The target is an amino acid racemase from Pseudomonadota.

Target sequence: MIACNTAHYWFEQLKTKSKVEMLSMIEATVNEVVQSGKQRIGLLATDATLATKLYKNRLEAQGLTFIRPTEEGQKAVMESIYLLKSGEVEQSVALMLKQRDELIRLGAESIILGCTEVPIILAKEIEKEPHLYVDSTLALVRAAIHWYQTH

Starting minibinder sequence: SELRRLRRRRAATQLAVEAVQYILYRQENGPDDEDDEENERRLRMLRQLRDLLREDAGHPDSPFDFLPDDYREGLLRLVEAYIRDLEAAQ

Here is the predicted structure of the unmutated complex.
Amino acid sequence: MIACNTAHYWFEQLKTKSKVEMLSMIEATVNEVVQSGKQRIGLLATDATLATKLYKNRLEAQGLTFIRPTEEGQKAVMESIYLLKSGEVEQSVALMLKQRDELIRLGAESIILGCTEVPIILAKEIEKEPHLYVDSTLALVRAAIHWYQTH
Amino acid sequence: SELRRLRRRRAATQLAVEAVQYILYRQENGPDDEDDEENERRLRMLRQLRDLLREDAGHPDSPFDFLPDDYREGLLRLVEAYIRDLEAAQ
Repeated sequence: MIACNTAHYWFEQLKTKSKVEMLSMIEATVNEVVQSGKQRIGLLATDATLATKLYKNRLEAQGLTFIRPTEEGQKAVMESIYLLKSGEVEQSVALMLKQRDELIRLGAESIILGCTEVPIILAKEIEKEPHLYVDSTLALVRAAIHWYQTH
Repeated sequence: SELRRLRRRRAATQLAVEAVQYILYRQENGPDDEDDEENERRLRMLRQLRDLLREDAGHPDSPFDFLPDDYREGLLRLVEAYIRDLEAAQ
């Protein structure tokens, strides 16, 4: 019984190992968002992350409202990330700030930073308003440390 | 330069994320059947993170300045525990 389900599950997960790794970060992040008590939650992340629908599904399962950039806005998020990688920091920041502002206009009370580049791009803004953001990288690190401290 | 600092922080953050994802996966699933080559890669990753965390003492260019001191210490101890675990399996 257990072996049959486990074998089938492993075949499927071998094709999606990056989803399994992403799940631990998403779970830690959503737990922190739930603890904040905020209801309307924005996301700044890659196209790949959005395509999984894992943030959307997990937030809505908790009764929270998921807010994402428009399709055009998401192109700007991806361009911002690529610009950071190429060293064009000022242009990268400008594009990401615009999308941060759009999420707020759409009603976001908190914004998940869903990849390692976004907290770097928005570093100055996070210093100004740390409570507005949930950094998925920090959430993951905090979850691991908390687990270690309690086990 | 500021760009060099940001690139170092990005690289260190990515290393920390990869290490922590492995640790949480290991906690959830126990030891797996990966071959010696993958386990050597995991060990290199964990040792690299350990060395960076140990070098962090008060340096203004620290790539982990985004972590509170107790979190840096906790992460270091966690990484050291899993290094010992992988070394014992060899």

All structures and outcomes described here are computed predictions, not experimental measurements.

## Variant 1: R7S+G74W

With R7S+G74W, predicted binding came out weaker than for the starting design. Binder Arg7, in helix 1, had grazed target Ser86 and Gly87, while binder Gly74, in helix 3, had just reached target Ile145. The variant could not be placed reliably on the target. Tryptophan may have been too large for a space occupied by glycine, but its effect was not isolated. The starting design was retained.

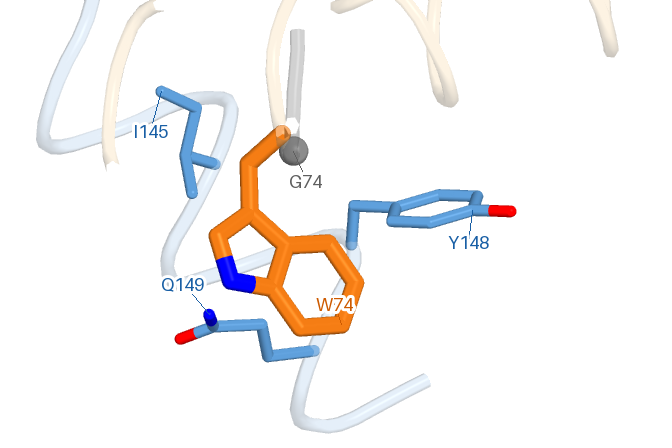
G74W is shown near target Ile145, Tyr148 and Gln149, with the old residue in gray, the new side chain in orange and target residues in blue. Dashes in these pictures mark polar contacts in a single prediction; the description keeps to bonds found in a majority of the models.

## Variant 2: Q27V+R77Y

The Q27V+R77Y variant was expected to bind far more weakly than the starting design. Binder Gln27, in helix 1, had rested against target Trp147, and binder Arg77, in helix 3, had brushed target Tyr148. No dependable binding arrangement emerged afterward. A short, branched valine might have failed to reach the tryptophan ring, although the new tyrosine could also have contributed. Both substitutions were discarded.

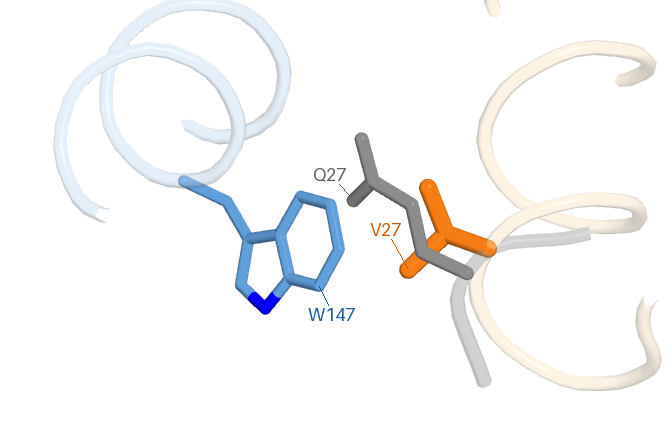
Q27V is shown beside target Trp147.

## Variant 3: L24F

With L24F present, the binder's hold on the target was predicted to stay about the same. Binder Leu24, in helix 1, had lain against target Leu140 and Ala144. Phenylalanine kept both contacts and added target Ala143. This nonpolar patch apparently accommodated a larger hydrophobic side chain without rewarding it, and leucine stayed.

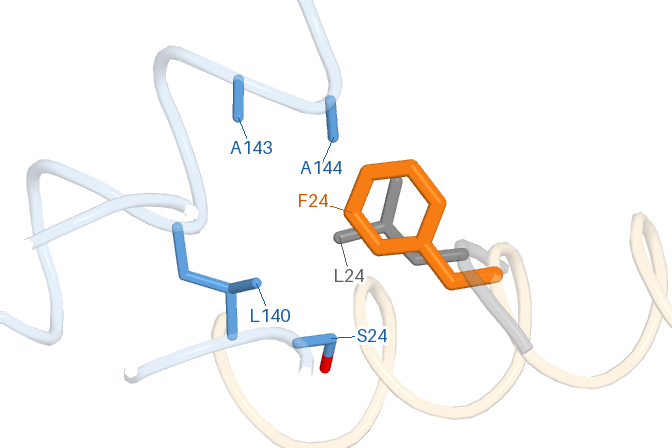
L24F is shown with target Ser24, Leu140, Ala143 and Ala144.

## Variant 4: Q27V+F66V

With Q27V+F66V, computed binding was weaker than for the starting design, and the pair was dropped. Binder Gln27 had contacted target Trp147, and Phe66, in a binder loop, had contacted target Leu138. The new complex was too uncertain to describe. A second setback involving Val27 cast suspicion on that residue, but shrinking Phe66 could also have removed useful nonpolar surface.

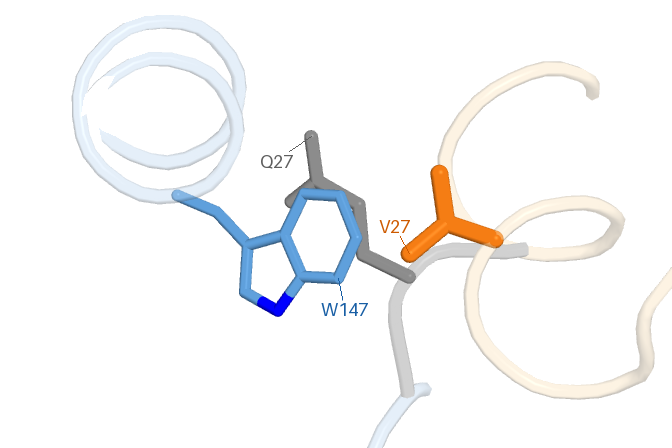
The Q27V substitution is drawn with target Trp147.

## Variant 5: R10I+L78K

Compared with the starting design, R10I+L78K was expected to bind more weakly. Binder Arg10, in helix 1, had formed a salt bridge with target Glu117 and lain against target Ile120 and the similarly charged Lys85. Binder Leu78, in helix 3, had met target Ala144 and Tyr148. The variant had no reliable placement. Putting a charged lysine on that largely nonpolar patch was a plausible cost, though it could not be separated from the change at position 10. Neither substitution was kept.

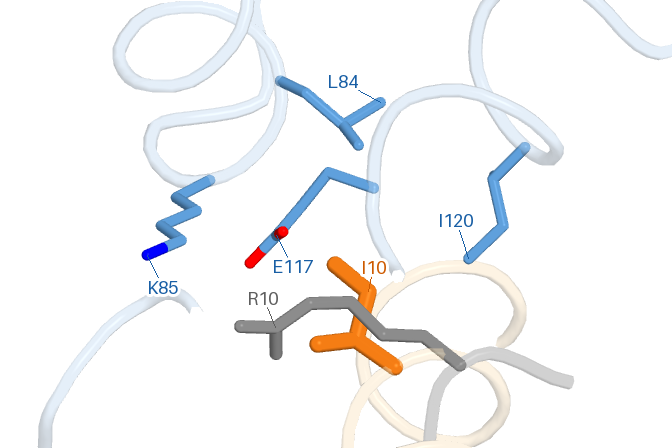
R10I is shown among target Leu84, Lys85, Glu117 and Ile120.

## Variant 6: E2R+L3R

Once E2R+L3R was present, the binder's hold was predicted to tighten. At the start of helix 1, binder Glu2 had lacked a steady partner, whereas Arg2 lightly touched target Val89. Binder Leu3 had leaned on target Gly87, whereas Arg3 formed a hydrogen bond to the backbone of target Ser86. Binder Val20 also gained contact with target Val141. Arginine's reach and hydrogen bond donors may have suited this edge of the site. The pair together gave the best design so far.

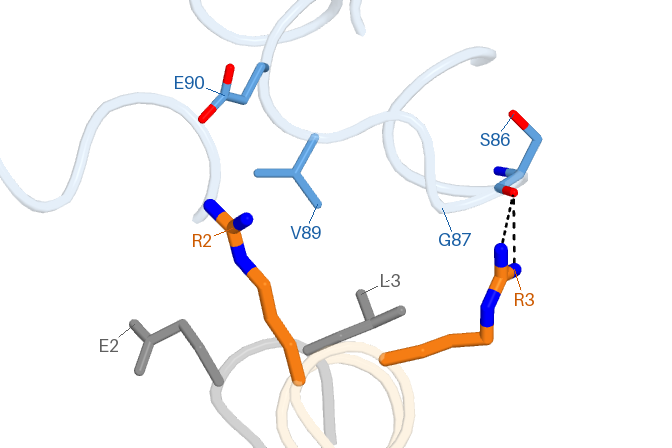
E2R+L3R is shown with target Ser86, Gly87, Val89 and Glu90.

## Variant 7: V17F+N29M

With V17F+N29M, both in helix 1, predicted binding came out far weaker than for the best design so far. Binder Val17 had fitted against target Met25 and Thr137, while binder Asn29 had made no lasting target contact. No trustworthy complex was obtained. Crowding by the rigid phenyl ring seemed the likelier cause, since only position 17 had been in the interface. The pair was rejected.

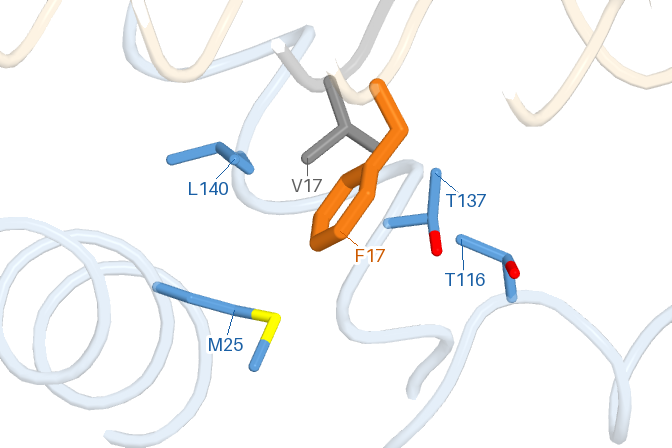
V17F is shown with target Met25, Thr116, Thr137 and Leu140.

## Variant 8: T13I

The T13I variant was expected to bind more weakly than the best design so far. Binder Thr13, in helix 1, had touched target Thr116. Isoleucine preserved that contact and added target Ile120, so the contacts alone did not explain the decline. Threonine's smaller size or its hydroxyl group may have suited the site better, and it was retained.

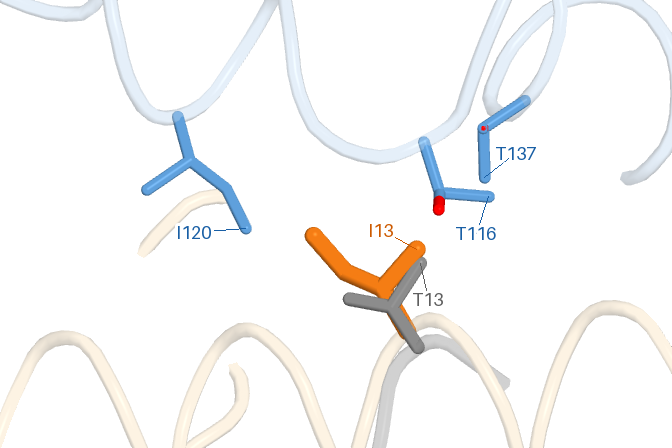
T13I is shown beside target Thr116, Ile120 and Thr137.

## Variant 9: F66W

With F66W in place, the modelled hold on the target tightened. In the best design so far, the binder's loop residue Phe66 had only skimmed target Thr137 and Leu138. Tryptophan settled against Thr137, although binder Leu67 lost its contact with target Leu138. The larger indole ring probably spanned the gap between loop and target more effectively. Trp66 was carried forward.

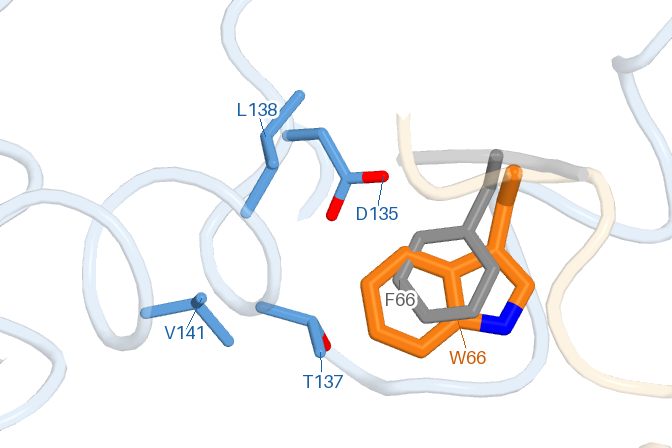
F66W is shown with target Asp135, Thr137, Leu138 and Val141.

## Variant 10: L24N+P68F

With L24N+P68F, computed binding was far weaker than for the best design so far. Binder Leu24 had covered target Leu140 and Ala144, and Pro68, in the binder loop, had met target Leu138. The variant's position on the target was unresolved. Asparagine may have brought an unsatisfied polar group to a hydrophobic patch, and removing proline may have altered the loop. Neither substitution was adopted.

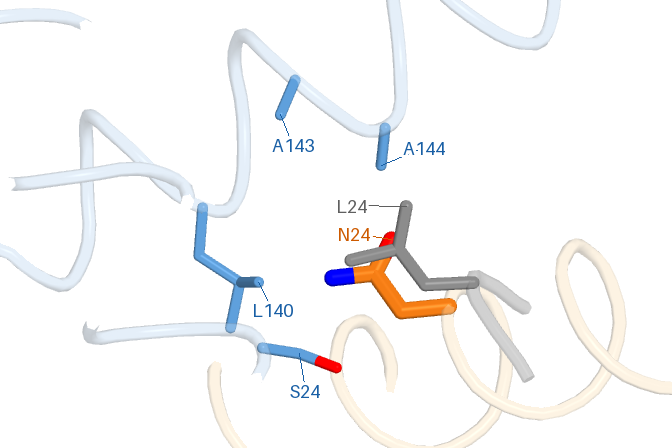
L24N is shown with target Ser24, Leu140, Ala143 and Ala144.

## Variant 11: R9K

The R9K variant was expected to bind more tightly than the best design so far. Binder Arg9, in helix 1, had rested on target Ile120, and lysine did the same while preserving the positive charge. Its slimmer end group may have fitted more easily, but the unchanged contacts offered no explanation. Lys9 was carried forward.

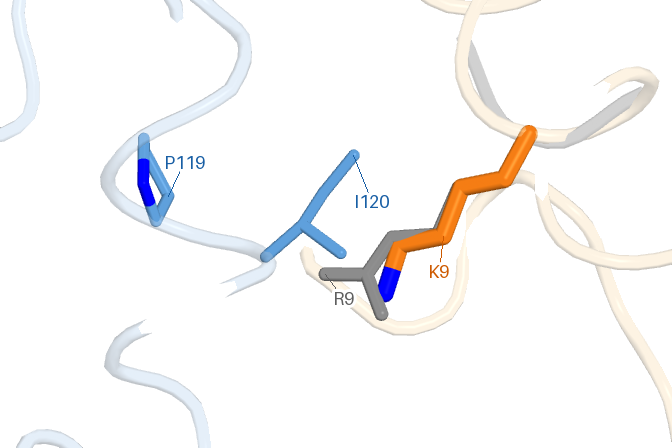
R9K is shown beside target Pro119 and Ile120.

## Variant 12: Q21A+Q27M

With Q21A+Q27M present in helix 1, the binder's hold was predicted to loosen. Binder Ala21 still touched target Glu21 but lost glutamine's contact with target Leu140. Binder Met27 stayed against target Trp147 but lacked the hydrogen bond that Gln27 had made to the backbone of target Ala144.

Elsewhere, binder Leu78 lost contact with target Ile145, and binder Glu18 gained a salt bridge to target Lys17 while approaching the like charge of target Glu21. The losses apparently outweighed the new ion pair, and both glutamines stayed.

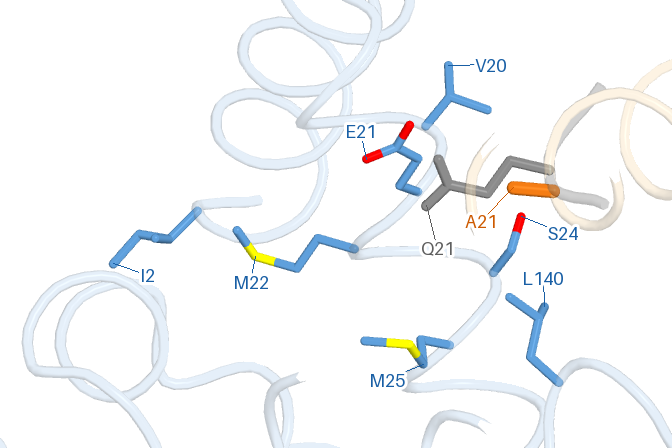
Q21A is shown with nearby target residues including Glu21, Ser24, Met25 and Leu140.

## Variant 13: R10L+A16L

With R10L+A16L, predicted binding came out stronger than for the best design so far. Replacing binder Arg10 removed the salt bridge to target Glu117, but also removed a positive charge beside target Lys85. Leucine instead packed against target Glu117 and Ile120. Further along helix 1, binder Leu16 grazed target Thr137 and Val141, where alanine had made no steady contact. Binder Trp66 exchanged target Val141 for Leu138.

Nonpolar packing and relief of repulsion may have repaid the lost salt bridge, though neither substitution was tested alone. Both were carried forward. This tolerance of a hydrophobic residue at position 10 also made L78K the likelier liability in variant 5.

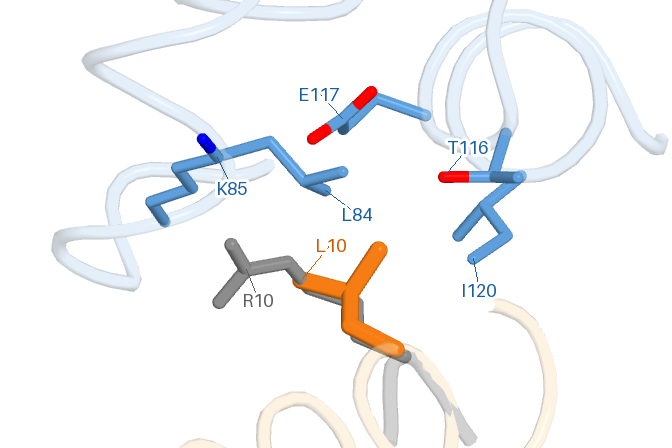
R10L is shown among target Leu84, Lys85, Thr116, Glu117 and Ile120.

## Variant 14: R3S+Q27M

The R3S+Q27M variant was expected to bind about as tightly as the best design so far. Binder Arg3 had by then only brushed target Ser86 and Gly87, and serine found no steady partner. Binder Met27 kept target Trp147 but gave up the hydrogen bond to target Ala144.

Binder Gln21, Tyr22 and Leu24 gained contacts with target Met25, Glu21 and Trp147, respectively. Meanwhile, binder Val20 and Leu24 parted from target Val141 and Leu140, and binder Gln21 lost its hydrogen bond to the target Glu21 backbone. These shifts seemed to cancel, and the pair was not kept.

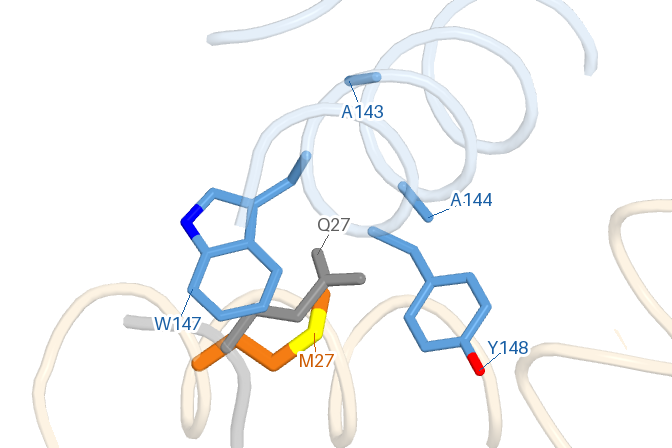
Q27M is shown with target Ala143, Ala144, Trp147 and Tyr148.

## Variant 15: K9V+V20M

Once K9V+V20M was introduced into helix 1, the modelled hold loosened. Binder Val9 scarcely reached target Ile120, on which lysine had rested, while binder Met20 kept valine's contacts with target Leu140 and Val141. Binder Leu16 and Tyr71 gained contact with target Val141, but binder Trp66 lost target Thr137. Either shorter reach at position 9 or added bulk at position 20 could have been responsible. Both substitutions were discarded.

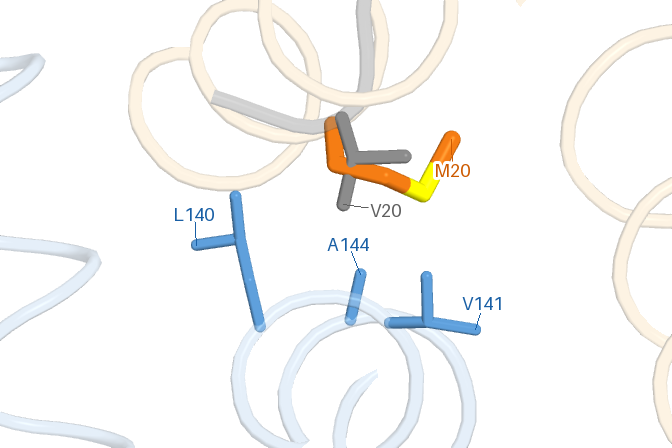
V20M is shown beside target Leu140, Val141 and Ala144.

## Variant 16: V17I+Y71E

With V17I+Y71E, computed binding was stronger than for the best design so far. Binder Ile17 retained valine's contacts with target Met25 and Thr137. In helix 3, binder Glu71 kept tyrosine's contacts with target Arg142 and Ile145, added target Leu138 and formed a salt bridge with Arg142. Binder Leu6, Leu16 and Pro68 also gained contacts with target Ile120, Val141 and Leu138, respectively. Charge pairing and a closer nonpolar fit may both have helped, and the two substitutions were carried forward.

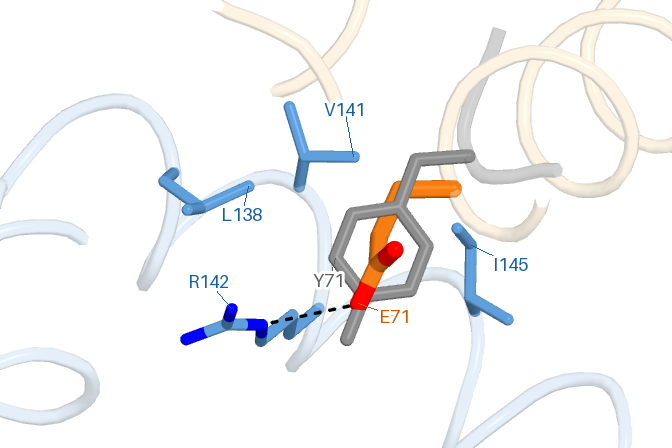
Y71E is shown with target Leu138, Val141, Arg142 and Ile145.

## Variant 17: K9R+Q27M

The K9R+Q27M variant was expected to bind about as tightly as the best design so far. Binder Arg9 touched target Ile120, as lysine had. Binder Met27 kept target Trp147 and traded the hydrogen bond to target Ala144 for contact with target Tyr148. Binder Gln21, Leu24 and Leu78 lost contacts with target Leu140, Ala143 and Ile145, respectively. Methionine's packing against the aromatic rings may have offset these losses and the earlier preference for Lys9. The pair was not adopted.

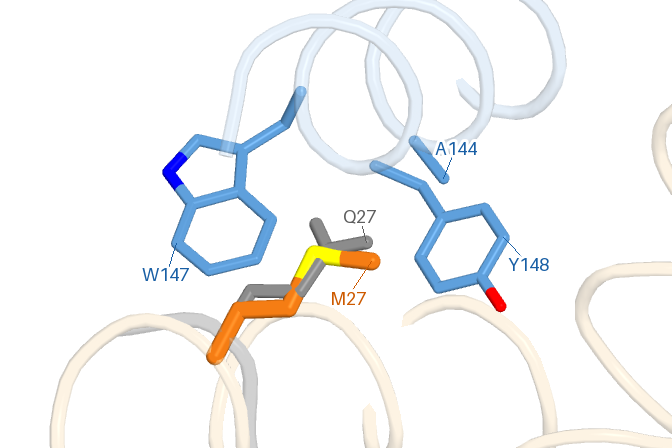
Q27M is shown beside target Ala144, Trp147 and Tyr148.

## The resulting design

The best design overall was variant 16, which carried E2R+L3R+R9K+R10L+A16L+V17I+F66W+Y71E. It was predicted to bind far more strongly than the starting design, with a confidently modelled interface.

Final sequence: SRRRRLRRKLAATQLLIEAVQYILYRQENGPDDEDDEENERRLRMLRQLRDLLREDAGHPDSPFDWLPDDEREGLLRLVEAYIRDLEAAQ

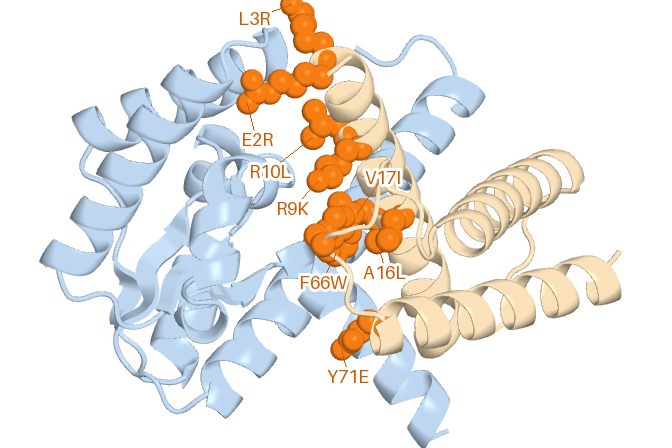
The whole final complex is shown with the target in pale blue, the binder in pale orange and the side chains that differ from the start as orange spheres.

## What the target wants from a binder

The predictions favored a largely aliphatic face on binder helix 1: Leu6 and Leu10 against target Ile120, Ile17 against target Met25 and Thr137, and Leu16, Val20 and Leu24 across the target patch formed by Leu140, Val141, Ala143 and Ala144. In the binder loop, a large aromatic Trp66 and its neighbor Pro68 together covered target Thr137 and Leu138. Binder Leu75, Leu78 and Ala81 extended the nonpolar surface along helix 3, from target Val141 to Tyr148.

Around this core, the favored design placed polar side chains with suitable partners. Binder Arg2 and Glu71 paired with the opposite charges of target Glu90 and Arg142. Binder Arg3, Gln21 and Gln27 formed hydrogen bonds to the target backbone, although Ser3 and Met27 were tolerated in some combinations. The predictions also favored the binder's small Thr13 beside target Thr116 and its long Lys9 over target Ile120. Only F66W and R9K improved predicted binding as single substitutions, and the other gains belonged to pairs.

The predictions argued against isoleucine at binder position 13. Less certainly, because each came with another substitution, they disfavored bulky rings at binder positions 17, 68 and 74, methionine at 20, polar or charged replacements for Leu24 and Leu78, and short side chains at 9, 21, 27 and 66. Overall, they favored matching size and charge to the local surface, since an added contact did not by itself ensure stronger predicted binding.